# Designing an antibody Fv against ribulose-phosphate 3-epimerase

Target, ribulose-phosphate 3-epimerase from Erysipelotrichaceae, possibly one domain (residues unprefixed): MKISPSIASSNLLKIGEEIERIGNSYDTLHVDIEDGNFVPNITFGFDMLDHLNEYSPKPFSIHLMVCRPEDYILKLSQYNCEYIFIHTGSTKYIRKVLQMIKKNGIKAGIALNPADTIDHLLYLVEDVDAILVMTSEPDMRNNAFEMKLLSKIESIVKKTNVEVWCDGGIGQQEMIKLEKLGVYCCVVGRSLFKQEDPTIFIEKMNIL

Starting Fv (heavy chain H:, light chain L:, each numbered sequentially): VH: EVQLQQSGAELVKPGASVKLSCTASGFTSTGSEMHWVKQRPEQGLEWIGRIYPYDGKTKYDPKFQGKATITADTSSNSAYLQLSSLTSEDTAVYYCSRYDLLDDTYYWGQGTLVTVSA VL: DIQMTQSPSSLSASLGGKVTITCKASQDIHDLLAWYQHKPGKGPRLLIHYASKLAPGIPSRFSGSGSGRDYSFSISNLEPEDIATYYCLQEGAYRTFGGGTKLEIK

This is the structural model for those sequences.
């Protein structure tokens, strides 16, 4: 199972120490970029990204949650980015932005909100290298929720031939089941960074 | 209700190839991984490999690289094991298994006997 | 690459008794271990997965424990239907069975 630690879930006062603490046996460092307009939160400015780019042992997977994502692609292409994921609702020119990403040698992806289905976006599947399925945390304490989540993800894997990534509230037990369905990569946040030794978490997932 | 039905016994000559089938029914999930396992007479179980039916990606135990080929057909809910360049060491019972998402368990087929004889 | 050493290779025990079988992995497998029952003429049956979790419909007289490289499986209150061969299986990307333990009830 490929794994992408979400640095926004780390101790942001000690990001350098957090990056060292997780080692280098994961696949990409996941960076959420939130502008306070497309989503109500603000995460990282470009000065922080400059430092992360020099310090990170791994390439970035970018989750770009901004209005007008087209304004960001050229700047982001200057970093060691392997993936950029955008939301279709963030731009009227989704195919153009996807092409801009790919033209810069970066794998292009689309992100699906928890309520989204792939059916509205099937015409884009040939334009993307990956799909990021957002899994929310509204109620992860019952089997009915777990089954709905896994059934939705299986349906997406069935309907596409591209990499399927999952992000949101994913722990070790969820990753084991997602691996059995052929999910390519999981974005992990708090479940990883709360570990006393996160390298053990990563080692378990690498055996999968 | 949940079943894996394997194809019937095979009697084949050395040097030939054989293709075994495993058809799933009653599974909640049709995209979950499928496995093949070998058991020689009076021997233990050996894992051959697995397949993810929707993207066709496989993994094999190194002992079976070049010997075994696993494929799947999602329209028939079936997986297949092809064995090439058969020898007497390929005489065994072959089992398939599949993960079921709802039950969070693996179901197994009844086994298919392959006998390699001149 | 991960090797599983299962002990003993055979056991004999009395009805109502208890038996314990062990598996040792060549490296840490992080509880990614299953225990299977196999009877002649039938497919294997999953008893325990994730080292200690009972599969659906499996009686609680079956149990598993262990961590890291060292894992144990026990059957208490032995019944005649428990006559079988038992296998551990490490459940990583490249799966490996233990050598098996043949259980007889005298």
């Amino acid at each position: 199972m490929k794994i992408s630690p979400s640095i926004a879930s780390s101790n942001l006062l000690k990001i350098g120490e957090e990056i060292e603490r997780i080692g280098n046996s994961y696949d990409t460092l996941h960076v959420d970029i939130e502008d306070g307009n497309f989503v109500p939160n603000i995460t990282f400015g470009f000065d922080m990204l400059d430092h992360l780019n020099e310090y990170s042992p791994k390439p970035f997977s970018i989750h770009l949650m901004v209005c007008r994502p087209e304004d960001y692609i050229l700047k982001l292409s200057q970093y060691n980015c392997e993936y950029i994921f955008i939301h279709t609702g963030s731009t009227k020119y989704i195919r153009k932005v996807l092409q801009m990403i790919k033209k810069n040698g970066i794998k292009a992806g689309i992100a699906l909100n928890p309520a989204d289905t792939i059916d509205h976006l099937l015409y884009l599947v040939e334009d993307v290298d990956a799909i990021l399925v957002m899994t929310s945390e509204p109620d992860m304490r019952n089997n009915a929720f777990e089954m709905k989540l896994l059934s939705k993800i299986e349906s997406i894997v069935k309907k596409t031939n591209v990499e399927v990534w999952c992000d949101g509230g994913i722990g070790q037990q969820e990753m084991i089941k997602l691996e059995k369905l052929g999910v390519y990569c999981c974005v992990v946040g708090r479940s990883l960074f709360k570990q006393e030794d996160p390298t053990i978490f990563i080692e378990k997932m690498n055996i999968l | 209700e949940v079943q894996l039905q394997q194809s019937g016994a095979e009697l084949v000559k050395p040097g030939a190839s054989v293709k075994l089938s495993c058809t799933a029914s009653g599974f909640t999930s049709t995209g979950s991984e499928m496995h093949w396992v070998k058991q020689r007479p009076e021997q233990g179980l050996e894992w051959i490999g697995r397949i993810y039916p929707y993207d066709g990606k496989t993994k094999y135990d190194p002992k079976f690289q070049g010997k075994a080929t696993i494929t799947a057909d999602t329209s028939s809910n079936s997986a297949y094991l092809q064995l090439s360049s058969l020898t007497s060491e390929d005489t065994a019972v072959y089992y398939c298994s599949r993960y079921d998402l709802l039950d969070d368990t693996y179901y197994w087929g009844q086994g298919t006997l392959v006998t390699v004889s001149a | 690459d991960i090797q599983m050493t299962q002990s003993p290779s055979s056991l004999s025990a009395s009805l109502g008794g208890k038996v314990t079988i062990t598996c040792k992995a060549s490296q840490d497998i992080h509880d990614l271990l299953a225990w299977y029952q196999h009877k002649p003429g039938k497919g294997p049956r999953l008893l325990i997965h994730y080292a200690s979790k009972l599969a659906p419909g499996i009686p609680s007289r079956f149990s598993g424990s262990g961590s890291g490289r060292d894992y144990s499986f026990s059957i208490s209150n032995l019944e005649p239907e428990d006559i079988a061969t038992y296998y551990c299986l490490q459940e990583g990307a490249y799966r490996t069975f233990g050598g098996g333990t043949k259980l007889e009830i005298k």

Every structure and binding outcome described here is a computational prediction, not a measurement.

## H:K57→M/L:I29→K/L:A93→Y

Problem: With the starting Fv as template, what follows from H:K57→M/L:I29→K/L:A93→Y?

Solution: Predicted binding is far weaker, and the template stays. H:K57 and L:I29 only graze Y184 and I207, while L:A93 in CDR-L3 makes a backbone-to-backbone hydrogen bond with I207. Tyrosine might crowd that close approach, but the variant has no reliable pose to check.

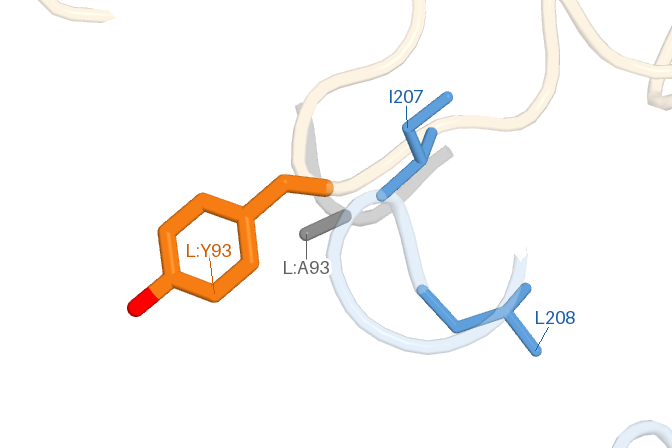
L:A93→Y near I207 and L208, with the variant laid onto the earlier pose (old side chain gray, new orange, target residues blue). Each close-up shows one of several predicted models, with close polar atoms joined by dashes; the description keeps to bonds found in a majority of the models.

## H:E33→L/H:Y52→N/H:D104→E

Problem: How does the Fv respond to H:E33→L/H:Y52→N/H:D104→E?

Solution: The variant badly underperforms in silico and is dropped. In the template, H:E33 rests against K180, H:D104 brushes K177 and K180, and H:Y52 in CDR-H2 hydrogen-bonds to E179 while covering E179 through G182. Asparagine probably cannot span that stretch, though no trustworthy complex emerges to single out a cause.

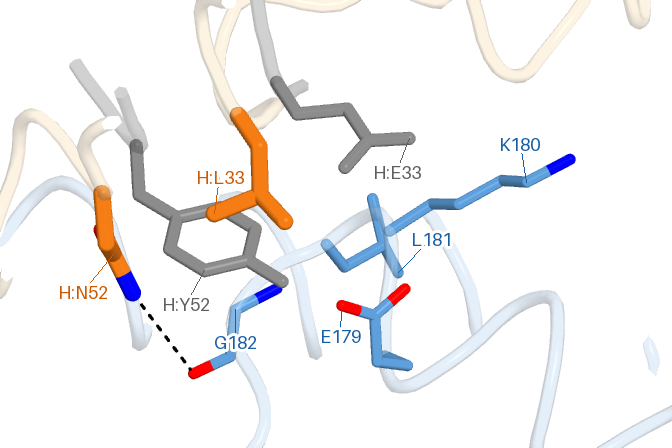
H:Y52→N and H:E33→L beside E179, K180, L181 and G182.

## H:E33→D

Problem: What does H:E33→D, which shortens a CDR-H1 acid, do by itself?

Solution: Predicted binding is stronger, and this becomes the template. Both acids pack on K180, share a backbone hydrogen bond with it and sit near the like-charged E179. The unchanged contacts do not explain the gain; perhaps the shorter side chain fits more easily.

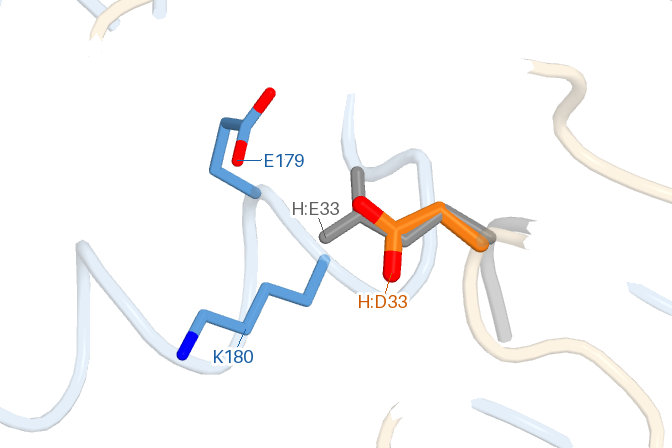
H:E33→D next to E179 and K180.

## H:L102→F/H:D103→E/L:H30→Y

Problem: What comes of H:L102→F/H:D103→E/L:H30→Y, in CDR-H3 and CDR-L1?

Solution: The combination is expected to help, and all three mutations carry forward. L:Y30 retains histidine's packing on E203, K204 and I207 and its backbone hydrogen bond to K204, and also reaches I200. H:F102 grazes L150 where leucine grazed M147, and neither acid at H:103 holds a steady contact. Wider coverage of the target helix by tyrosine is a plausible reason, but it is not isolated.

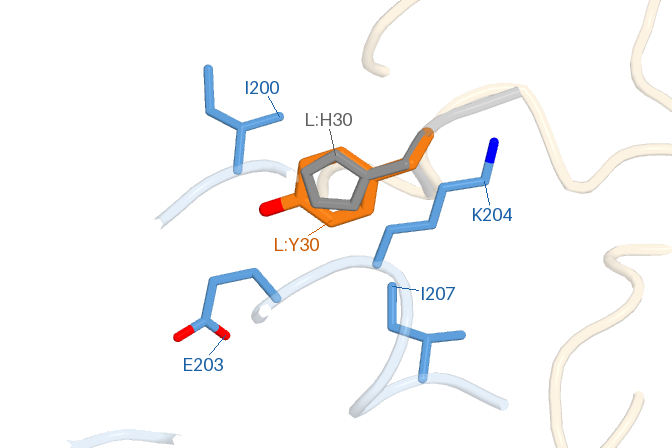
L:H30→Y against I200, E203, K204 and I207.

## H:L101→I

Problem: Does moving a side-chain branch with H:L101→I matter in CDR-H3?

Solution: Predicted binding is about the same, so the template keeps leucine. Both isomers pack on L150, K177 and L181, suggesting that this largely greasy patch accepts either shape.

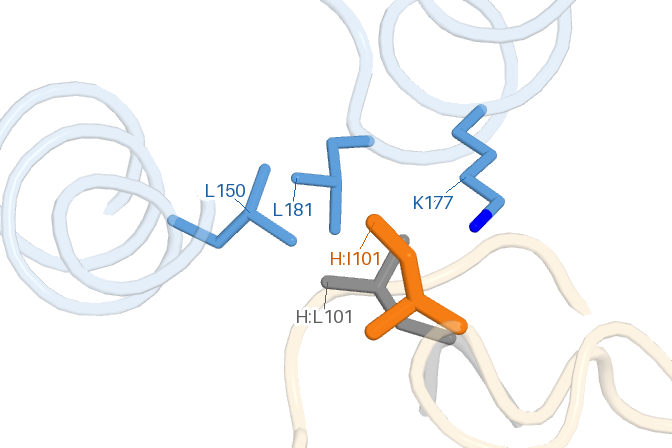
H:L101→I among L150, K177 and L181.

## H:Y52→R/L:L32→V/L:A93→L

Problem: How does H:Y52→R/L:L32→V/L:A93→L compare with the template?

Solution: It is expected to hurt greatly and is discarded. Arginine could in principle pair with E179, but it replaces a ring that both bonds to that acid and packs on K180 and G182. Valine shortens L:L32, which lies against I176, K204, I207 and L208, and leucine adds bulk beside the backbone bond to I207. With no dependable pose, any of these could be responsible.

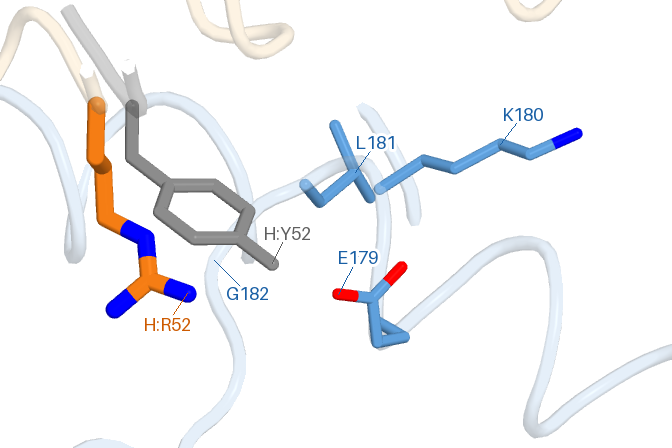
H:Y52→R facing E179, K180, L181 and G182.

## H:G31→L/H:D33→E

Problem: What happens to CDR-H1 under H:G31→L/H:D33→E?

Solution: Predicted binding is much weaker, and the template stands. H:L31 packs on E154, V157 and K158 but lacks glycine's backbone hydrogen bond to E154. H:E33 still touches K180 but loses the backbone bond there, although H:Y106 gains a hydrogen bond to that lysine. Glutamate made the backbone bond in the starting Fv, so the bulky leucine may be displacing the loop.

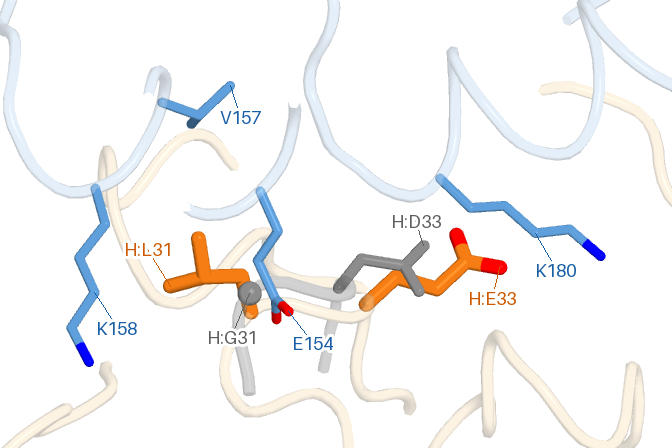
H:G31→L and H:D33→E with E154, V157, K158 and K180.

## H:G31→F/L:Y50→V

Problem: What is the effect of adding one ring and removing another with H:G31→F/L:Y50→V?

Solution: This variant falls far behind in silico and is set aside. H:F31 gives up the backbone bond to E154 and finds no lasting contact. In CDR-L2, L:V50 loses tyrosine's packing on I176 and hydrogen bond to K180, as might be expected of a short side chain without a hydroxyl. Either loss could outweigh the relief of L:R95 no longer sitting near the like-charged K180.

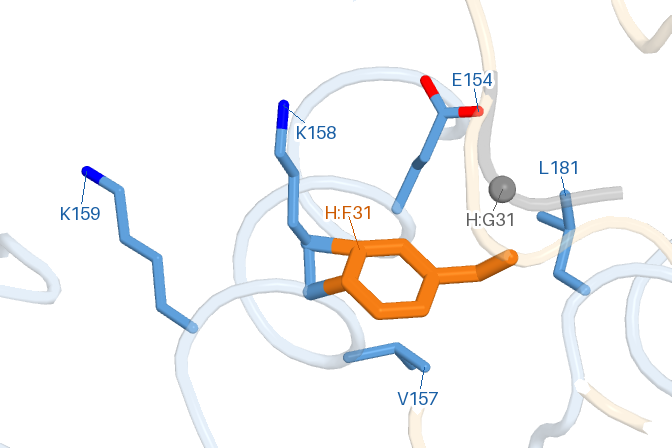
H:G31→F near E154, V157, K158, K159 and L181.

## H:G31→A/H:Y54→I

Problem: Where does H:G31→A/H:Y54→I leave the design?

Solution: Predicted binding holds roughly level, and neither mutation is adopted. H:A31 preserves the backbone bond to E154 and packs against it, suggesting there is room for a methyl group. H:I54 keeps tyrosine's contact with V157 but trades K158 for G182, while H:Y52 shifts its packing from K180 to E179. Small gains and losses may cancel.

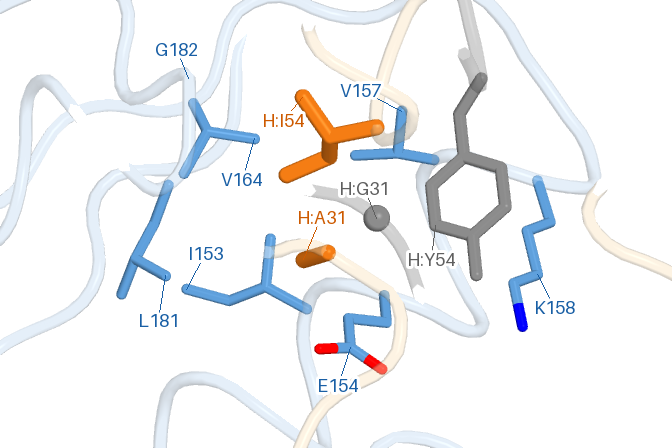
H:Y54→I and H:G31→A around E154, V157, K158, L181 and G182.

## H:Y99→D/L:Y30→N

Problem: What if H:Y99→D/L:Y30→N swaps two tyrosines for small polar residues?

Solution: The pair is expected to hurt severely, so both tyrosines stay. H:Y99 packs on K180, and L:Y30 covers I200, E203, K204 and I207. Aspartate might attract the lysine, but neither replacement offers a ring's broad surface. That explanation is tentative because the variant cannot be placed with confidence.

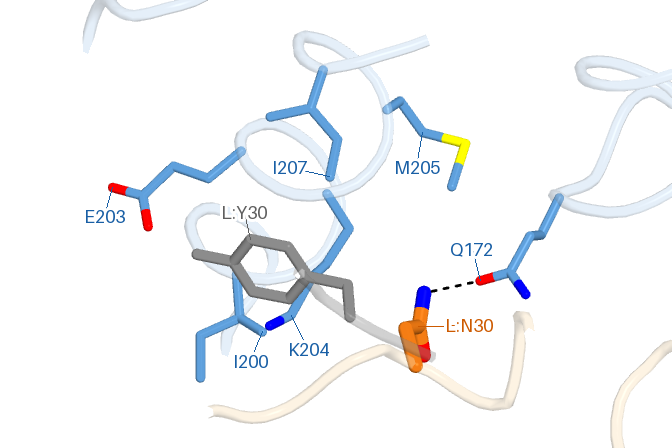
L:Y30→N near I200, E203, K204 and I207.

## L:Y30→L

Problem: What does an aliphatic side chain, L:Y30→L, do in CDR-L1?

Solution: On its own it makes predicted binding far weaker, and it is rejected. Leucine stays on K204 but leaves I200, E203 and I207 for Q172 and M205, and its backbone bond moves from K204 to Q172. L:L32 loses its packing on K204, and H:D33 its packing on K180. New salt bridges, from H:D104 to K177 and L:D28 to K204, do not compensate. The ring appears to help hold the Fv in position.

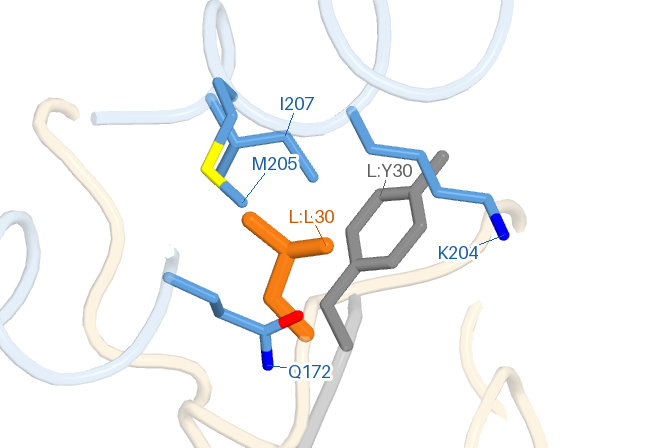
L:Y30→L with Q172, K204, M205 and I207, the old binder laid onto the new pose.

## H:G31→Y/H:Y99→W/L:Y50→W

Problem: How do the larger aromatics of H:G31→Y/H:Y99→W/L:Y50→W fare?

Solution: They underperform by a wide margin in silico, leaving the template unchanged. H:G31 brings its backbone close to E154, and both template tyrosines meet K180, with L:Y50 supplying a hydrogen bond. Crowding at either site is conceivable, but no convincing pose is available to confirm it.

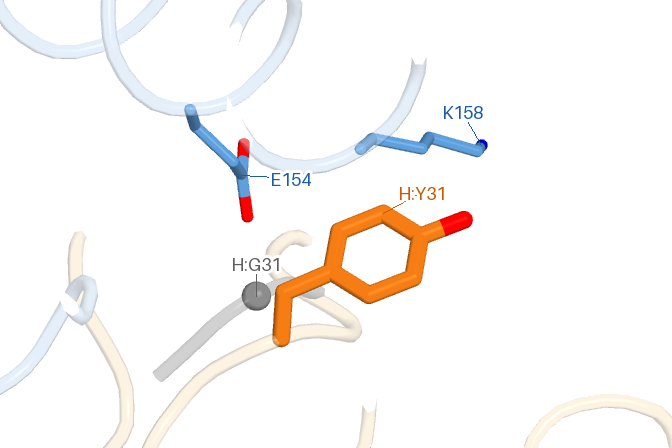
H:G31→Y beside E154 and K158.

## L:A93→S

Problem: What does the hydroxyl introduced by L:A93→S change?

Solution: Predicted binding is essentially unchanged, and alanine remains. Serine keeps the backbone-to-backbone bond with I207, adds another hydrogen bond to that backbone and packs on L208. The extra bond may only repay the cost of taking the hydroxyl out of water.

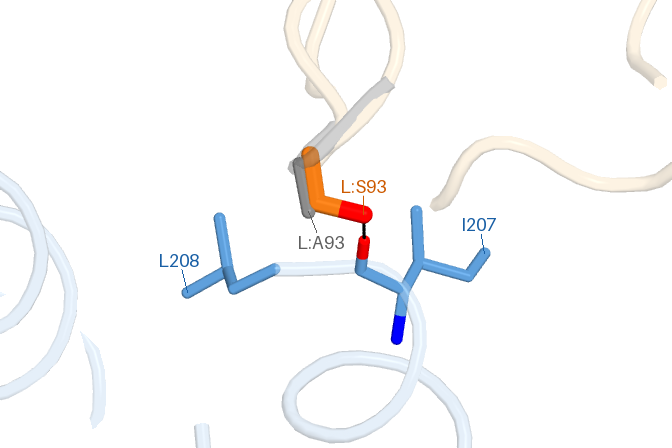
L:A93→S next to I207 and L208.

## H:F102→N/L:I29→L

Problem: What results from H:F102→N/L:I29→L, at the fringe of the interface?

Solution: Predicted binding is weaker, so the variant is not kept. H:F102 grazes L150 and L:I29 grazes I207, whereas neither replacement touches the target consistently. L:R95 also leaves the vicinity of K180. These modest changes explain little, though the original hydrophobic residues may support their loops' shapes.

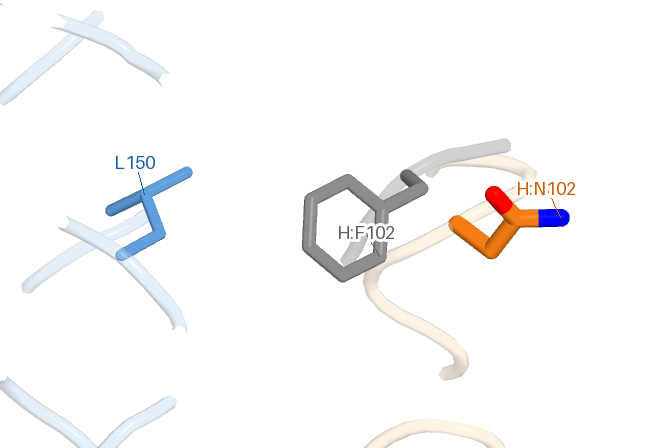
H:F102→N near L150.

## H:Y52→N/L:I29→L/L:Y30→F

Problem: How does the interface take H:Y52→N/L:I29→L/L:Y30→F?

Solution: The set is expected to hurt substantially and goes no further. H:N52 loses tyrosine's hydrogen bonds to E179 and its packing on K180, merely brushing L181 and G182. L:F30 covers the same residues as tyrosine but lacks the backbone bond to K204, and L:L29 loses touch with I207. H:52 sheds the most, making it the likeliest cause, though the effects cannot be separated.

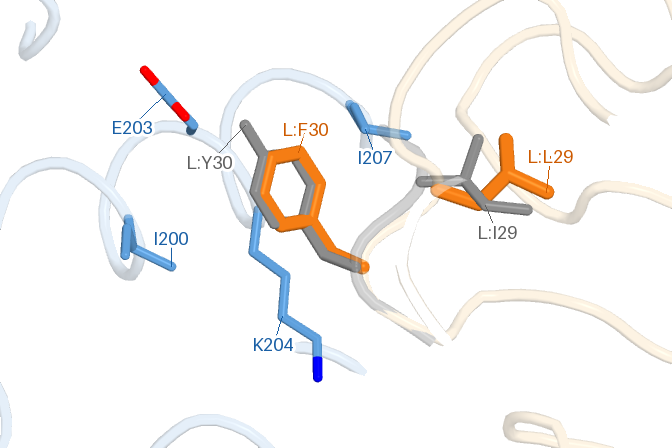
L:Y30→F and L:I29→L along I200, E203, K204 and I207.

## H:D55→T/H:T105→N

Problem: What does H:D55→T/H:T105→N, in CDR-H2 and CDR-H3, bring?

Solution: The variant outperforms the template in silico and replaces it. H:T55 lightly touches V157 and G182 where aspartate brushed N161, and nearby H:Y52 gains packing on E179. H:105 has no steady contact before or after. Removing a charge beside a partly nonpolar patch may let CDR-H2 settle, but neither mutation can be credited alone.

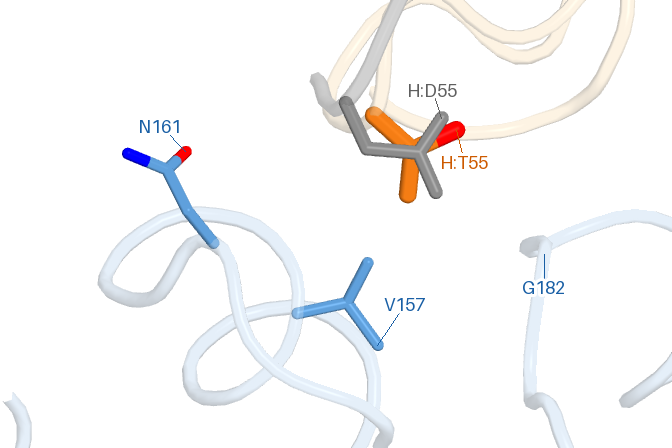
H:D55→T near V157, N161 and G182.

## H:Y54→W/L:L32→W/L:A93→M

Problem: What follows when H:Y54→W/L:L32→W/L:A93→M enlarges three contacting side chains?

Solution: Predicted binding is weaker, and the template is retained. L:W32 keeps leucine's contacts, adds Q172, I176 and M205, and hydrogen-bonds to the K204 backbone. However, H:W54 loses E154 and L:M93 loses L208, while H:D33 and H:D104 stop packing on K180 and K177. H:Y52 and H:Y106 gain hydrogen bonds, yet the added bulk seems to disturb more than it contributes.

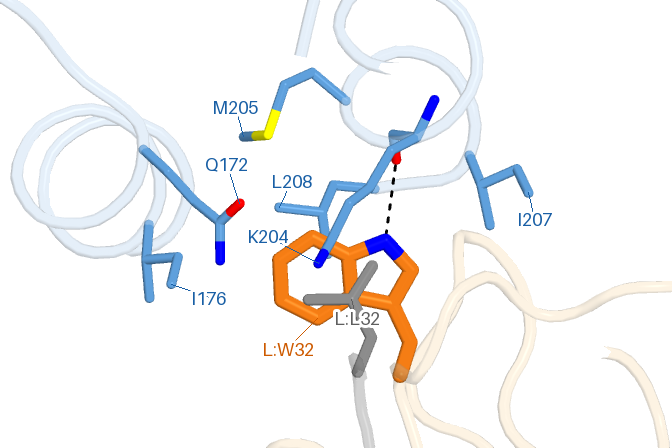
L:L32→W among Q172, I176, K204, M205, I207 and L208.

## The resulting design

The best design overall carries H:E33→D/H:D55→T/H:L102→F/H:D103→E/H:T105→N/L:H30→Y. It far outperforms the starting Fv in silico, and its interface is predicted with confidence.

Final Fv: VH: EVQLQQSGAELVKPGASVKLSCTASGFTSTGSDMHWVKQRPEQGLEWIGRIYPYTGKTKYDPKFQGKATITADTSSNSAYLQLSSLTSEDTAVYYCSRYDLFEDNYYWGQGTLVTVSA VL: DIQMTQSPSSLSASLGGKVTITCKASQDIYDLLAWYQHKPGKGPRLLIHYASKLAPGIPSRFSGSGSGRDYSFSISNLEPEDIATYYCLQEGAYRTFGGGTKLEIK

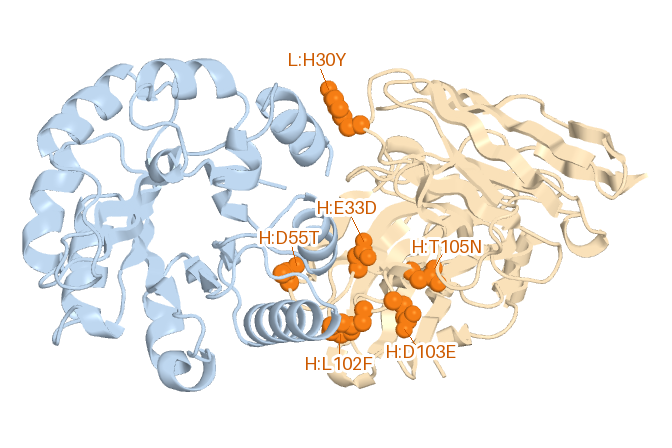
The whole final complex, with the target pale blue, the binder pale orange and side chains that differ from the start as orange spheres.

## What this target wants from a binder

Around E179 and K180, the predictions favor aromatic packing combined with polar bonds. H:R50 forms a salt bridge with E179, H:Y52 bonds to it and covers K180 and G182, and H:Y99, H:Y106 and L:Y50 surround K180. Aspartate is preferred to glutamate at H:33.

At E154, they favor a close approach by CDR-H1, with hydrogen bonds from H:S29 and the backbones of H:T30 and H:G31. Glycine or alanine suits H:31. Next door, tyrosine or isoleucine at H:54 can cover V157, and threonine at H:55 arrives as part of a favorable pair. The patch at L150 and L181 takes leucine or isoleucine at H:101, with H:F102 alongside on M147 and S151.

From I200 to L208, the predictions favor tyrosine at L:30, which in the final model also hydrogen-bonds to E203, leucine at L:32, and alanine or serine at L:93.

They argue against leucine at L:30 and, on the less direct evidence of combined mutations, against bulk at H:31 or L:93 and against replacing the tyrosines around K180. Extra contacts are not expected to help when they cost the backbone hydrogen bonds to E154, K180 or K204.